Side-chain swaps in a minibinder against a BAR domain-containing protein

The target was a BAR domain-containing protein from Hymenoptera.

Target sequence: MTWNPLKKNYLTQRPTSAPPLLSYAEDKELDVVVQKLIYVESAIRKLIKEMKKYIGALTNLDRADQRLSTNLINCGLAQNNDECRRIVEEYYSVATQVGKNVQEISNLCHKTFIEPLKKFRNEFITIAAAIAKREDLVTTWKYVYNRVKKLQEKKDKTANHIAKLERERRAEETAAKELKTIHAQLLTELPTFLGKRLEYINPSIHAVIMIQLNYYGHATQLYTQLMPIKYSSEFTSNTIVPEEEHQRVINTELNRLRALTIVKDH

Starting binder: SFREWSKKEFQEEVGELFLKIIENFPNQPFSRRLVFSFYELSKSQGQEEFFLKLAEDYLKKYPEDTRASRALREILESRR

Nothing here rests on binding measurements; every structure and outcome is a prediction.

1. The first design swapped Ile21 to Val in the binder's first helix, where isoleucine rested against target Met210. The variant was predicted to be a far better binder than the start and became the incumbent. Valine kept Met210 and also touched target Asn214. The smaller side chain may have fitted more comfortably, though the contacts hardly explain so large a gain.

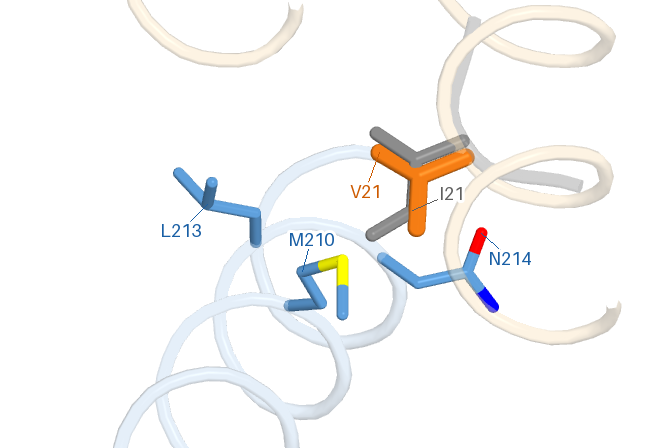
Ile21 to Val, with the old side chain in gray, the new one in orange, and target Met210, Leu213 and Asn214 in blue. Only one of the repeated predictions is pictured each time, with dashes for its possible hydrogen bonds; the text goes by what most predictions agree on, which may be fewer bonds.

2. Leu17 to Phe changed a first-helix residue nestled among target Ala207, Met210 and Ile211. With this swap, modelled binding appeared greatly diminished, and leucine stayed. The variant could not be placed reliably on the target, so its contacts are unknown. A rigid ring was perhaps too bulky for this hydrophobic patch.

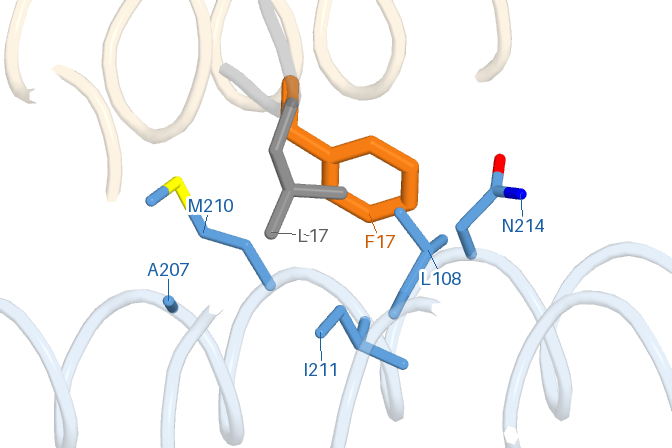
Leu17 to Phe, with target Leu108, Ala207, Met210, Ile211 and Asn214.

3. This design combined Arg3 to Asp, Ser6 to Ala and Phe10 to Met in the first helix. Arg3 touched target Glu123 and Tyr200 near the like-charged Lys119, Ser6 had no stable partner, and Phe10 lay on target Pro203. Predicted affinity went up, and all three swaps were kept. In a shifted pose, Asp3 formed a salt bridge with target Lys196 and a hydrogen bond to target Tyr200, which Ala6 also touched. Met10 reached target Thr112, Pro116, Pro203 and Ser204. Trading repulsion for attraction probably helped, but no swap can be credited alone.

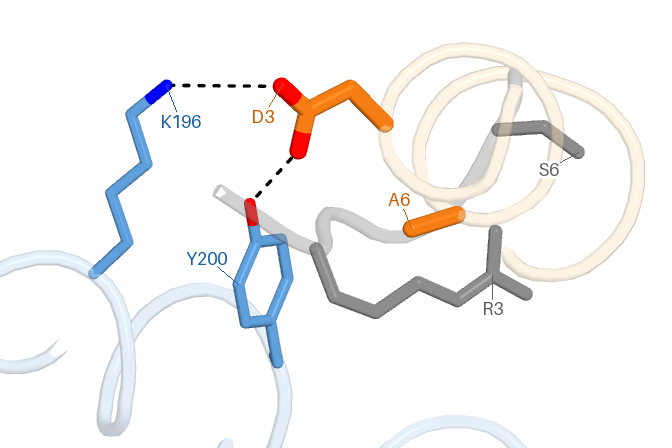
Arg3 to Asp and Ser6 to Ala beside target Lys196 and Tyr200, with the old binder laid onto the new pose.

4. Arg32 to His altered a second-helix residue with no lasting target contact. With histidine in place, the complex was expected to be about as stable as before, so the incumbent stood. His32 found no partner either, which likely explains the indifference.

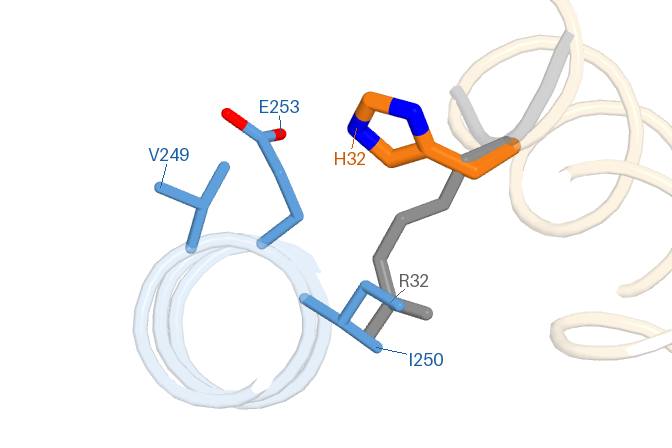
Arg32 to His with target Val249, Ile250 and Glu253, the old binder overlaid on the new pose.

5. Ala6 to Leu, Phe30 to Lys and Arg32 to Leu came together. Ala6 touched target Tyr200, while in the second helix Phe30 leaned on target Leu213 and Arg32 was unengaged. The variant was predicted to bind far worse than the incumbent and was dropped. Leu6 still met Tyr200, but neither Lys30 nor Leu32 held the target, and binder Asp3 lost its bridge to target Lys196. Removing a hydrophobic contact or crowding position 6 could each have been costly.

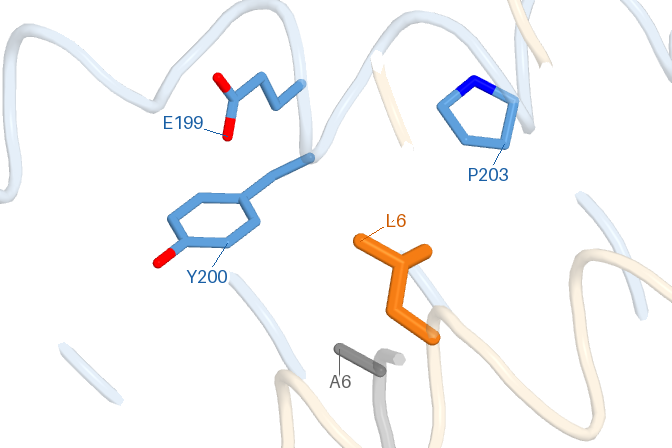
Ala6 to Leu, with target Glu199, Tyr200 and Pro203.

6. Asp3 to Lys reversed the charge of a residue that paired with target Lys196 and hydrogen-bonded to target Tyr200. In the presence of lysine, computed binding appeared diminished, so aspartate remained. Lys3 still lay against Tyr200 but lost both polar links and put a positive charge near Lys196, suggesting that this site prefers an acid.

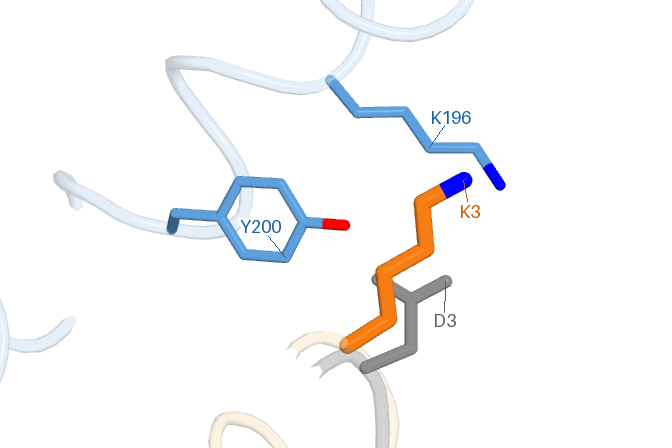
Asp3 to Lys, with target Lys196 and Tyr200.

7. Glu9 to Trp replaced a first-helix residue that had no persistent target contact in the incumbent. Under this swap, predicted affinity rose, and the design became the new incumbent. Trp9 hydrogen-bonded to the backbone of target Lys111 and covered target Thr112, Pro116 and Pro203. Binder Phe2 and Asp3 also picked up target Arg197, although Met10 and Val14 gave up some packing. The indole probably suited this surface by offering both a broad nonpolar face and a hydrogen-bond donor.

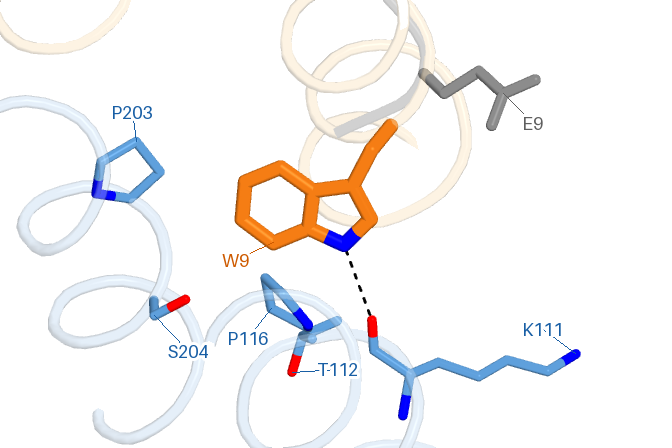
Glu9 to Trp, with target Lys111, Thr112, Pro116, Pro203 and Ser204.

8. Val14 to Lys changed a first-helix residue that only grazed target Pro203 and Met210. Once the binder carried lysine, the complex was expected to be far less stable, and valine was retained. Lys14 hydrogen-bonded to the target backbone at Thr112 and Pro203 and pressed against Pro203 and Ala207. Burying a charge in such nonpolar surroundings likely cost more than the new contacts repaid.

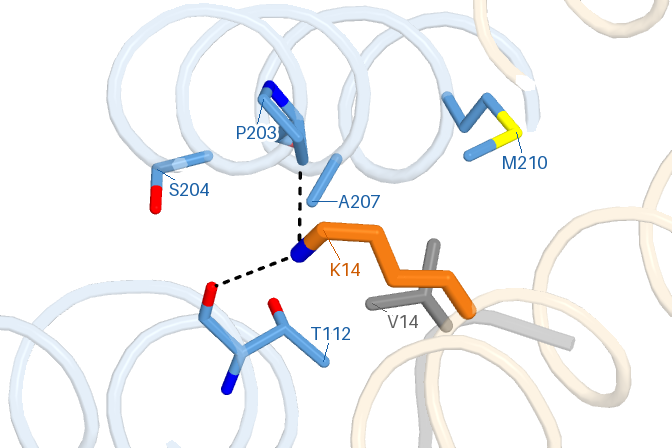
Val14 to Lys, with target Thr112, Pro203, Ser204, Ala207 and Met210.

9. The next design made three swaps: Trp5 to Gln, Met10 to Val and Leu41 to Ala. Trp5 lay across target Pro116 and Lys119, Met10 brushed target Pro203, and Leu41, in the second helix, met target Asn202, Pro203 and His206. The variant was modelled as a far worse binder and set aside. Val10 settled on Pro203, but Gln5 had no stable contact and Ala41 kept only His206. Losing two large hydrophobic side chains plausibly thinned the interface.

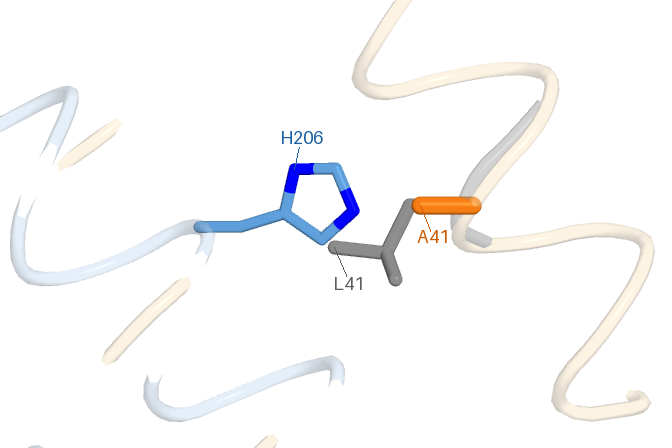
Leu41 to Ala beside target His206, with the old binder superimposed on the new pose.

10. Trp5 to Phe, Trp9 to Glu and Gln45 to Glu were tried together. Both tryptophans touched target Pro116 and its neighbors, while Gln45, in the second helix, hydrogen-bonded to the backbone of target Glu199 and touched target Pro203. Predicted binding appeared sharply reduced, and none was kept. Phe5 made no lasting contact, Glu9 bridged to target Lys119, and Glu45 kept Pro203 without the hydrogen bond. The salt bridge apparently could not offset the combined losses.

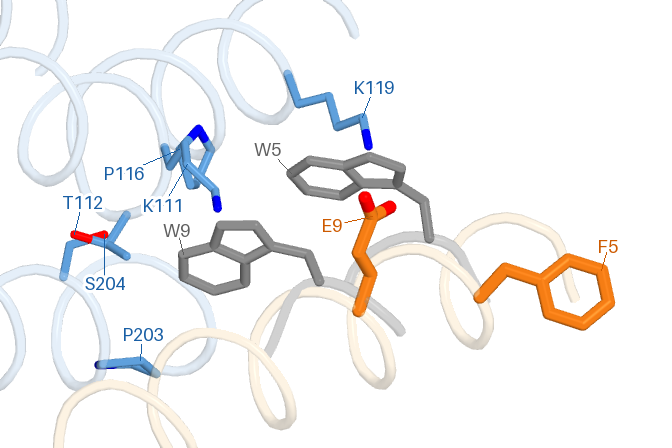
Trp9 to Glu and Trp5 to Phe, with target Lys111, Thr112, Pro116, Lys119 and Pro203.

11. This design joined Phe2 to Gln, Trp9 to His and Val21 to Ile. Phe2 sat among target Lys119, Phe120, Glu123, Arg197 and Tyr200, Trp9 covered the patch around target Pro116, and Val21 touched target Met210 and Asn214. Computed affinity fell steeply, leaving the incumbent in place. Gln2 hydrogen-bonded to Glu123 and Arg197 but left the aromatic partners. His9 hydrogen-bonded to target Ser204 while losing target Lys111 and Pro203. Ile21 kept valine's contacts, but binder Asn24 lost its hydrogen bonds. The first design implicates isoleucine, and reduced aromatic packing may have added to the damage.

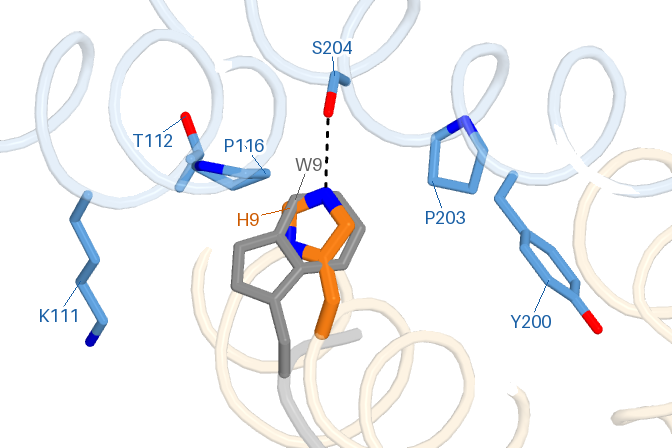
Trp9 to His, with target Lys111, Thr112, Pro116, Pro203 and Ser204.

12. Asn24 to Ser shortened a residue at the end of the first helix that hydrogen-bonded to target Asn214 and His218. Given serine, the complex was expected to be about as stable, and the incumbent was unchanged. Ser24 merely skimmed those residues and target Gln221. Perhaps the original bonds gained little over bonds to water.

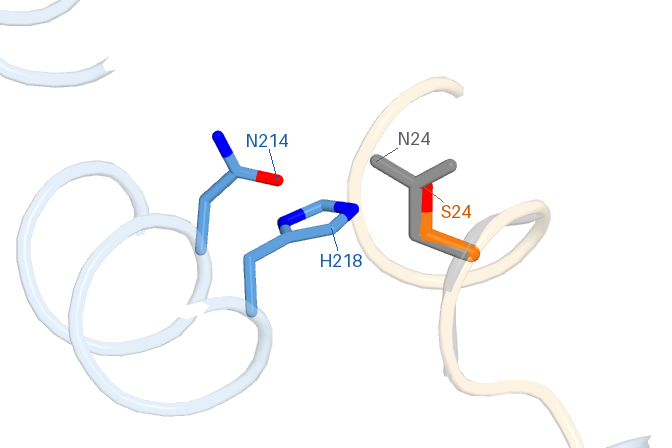
Asn24 to Ser, with target Asn214 and His218.

13. Gln45 to Met replaced the residue that bonded to the backbone of target Glu199 and touched target Pro203. The variant was predicted to be about as good a binder as the incumbent, so glutamine stayed. Met45 lay along target Glu199, Tyr200 and Pro203, and this wider packing may have balanced the missing hydrogen bond.

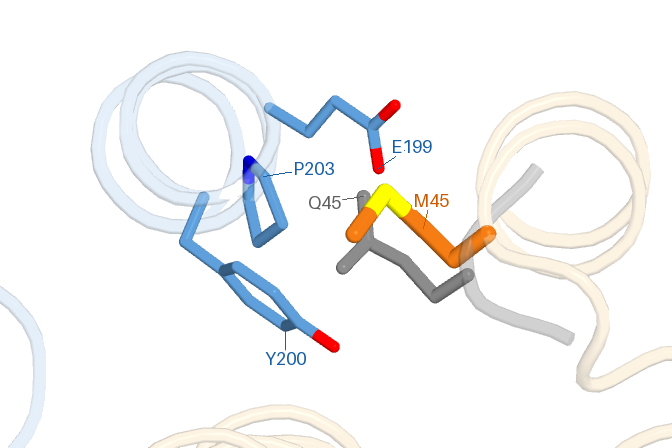
Gln45 to Met, with target Glu199, Tyr200 and Pro203.

14. Trp5 to Gln, now on its own, changed the first-helix residue resting on target Pro116 and Lys119. Modelled binding appeared much weaker, and tryptophan was retained. Gln5 only brushed target Tyr200, and binder Phe2 and Asp3 both lost target Arg197. The large ring probably supplied its own packing while steadying this end of the helix.

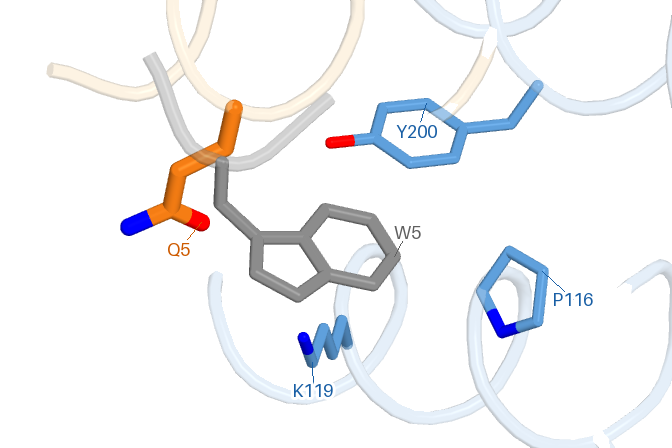
Trp5 to Gln, with target Pro116, Lys119 and Tyr200.

15. Glu13 to Asp trimmed a first-helix side chain lying against target Lys111. Predicted affinity held roughly steady, and the swap was not adopted. Asp13 kept the charge but scarcely reached target Lys111 and Thr112, suggesting that the original packing contributed little.

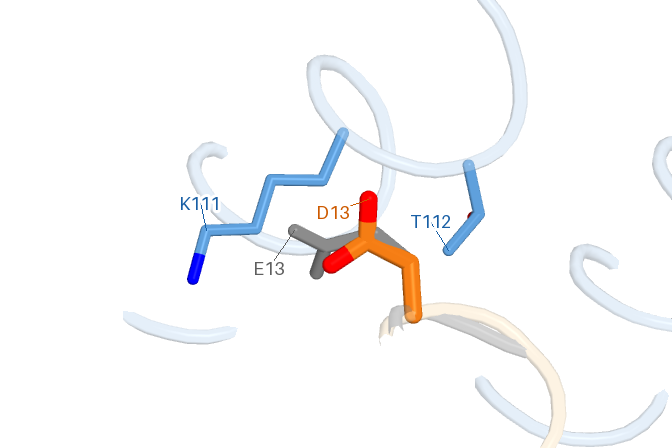
Glu13 to Asp, with target Lys111 and Thr112.

16. Leu41 to Tyr changed the second-helix residue touching target Asn202, Pro203 and His206. With tyrosine there, the complex was expected to be far less stable, so leucine stayed. Tyr41 kept Asn202 and His206 but lost Pro203. Binder Trp9 also lost its hydrogen bond, and Phe2 and Asp3 let go of target Arg197. The bulkier ring may have nudged the binder out of its seat.

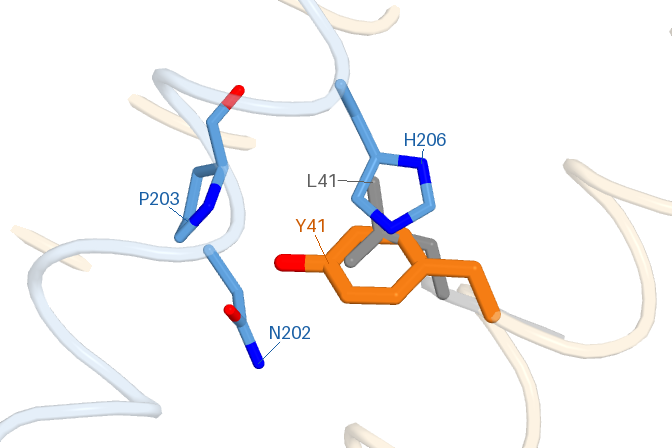
Leu41 to Tyr, with target Asn202, Pro203 and His206.

The best design overall was the seventh, predicted to bind far better than the start. It carried Arg3 to Asp, Ser6 to Ala, Glu9 to Trp, Phe10 to Met and Ile21 to Val.

Final binder: SFDEWAKKWMQEEVGELFLKVIENFPNQPFSRRLVFSFYELSKSQGQEEFFLKLAEDYLKKYPEDTRASRALREILESRR

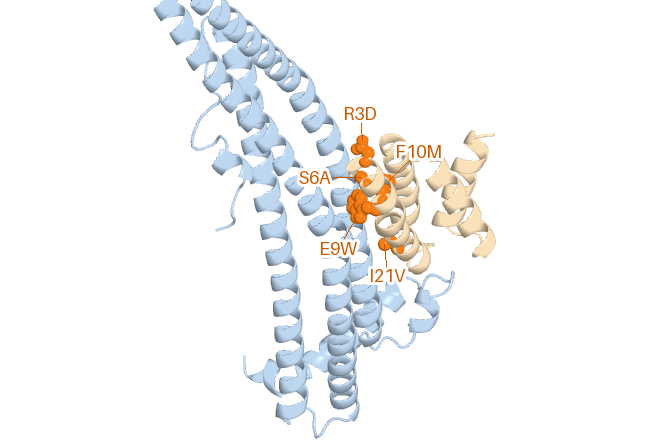
The final complex, with the target in pale blue, the binder in pale orange and side chains that differ from the start as orange spheres.

For this target, the predictions favored large aromatics early in the binder's first helix. Trp5 and Trp9, around target Pro116, were each supported by a single swap, while Phe2, near target Phe120 and Tyr200, was changed only in combination. An acid was preferred at binder position 3, facing target Lys196 and Arg197.

Elsewhere, the predictions favored modest aliphatic side chains: Leu17 and Val21 against target Met210, and Leu41 against target Pro203 and His206. Binder positions 13, 24, 32 and 45 tolerated the single swaps tried. The changes to avoid, by these predictions, were lysine at binder positions 3 or 14, aromatic rings at 17 or 41, isoleucine at 21 and a smaller polar residue at 5.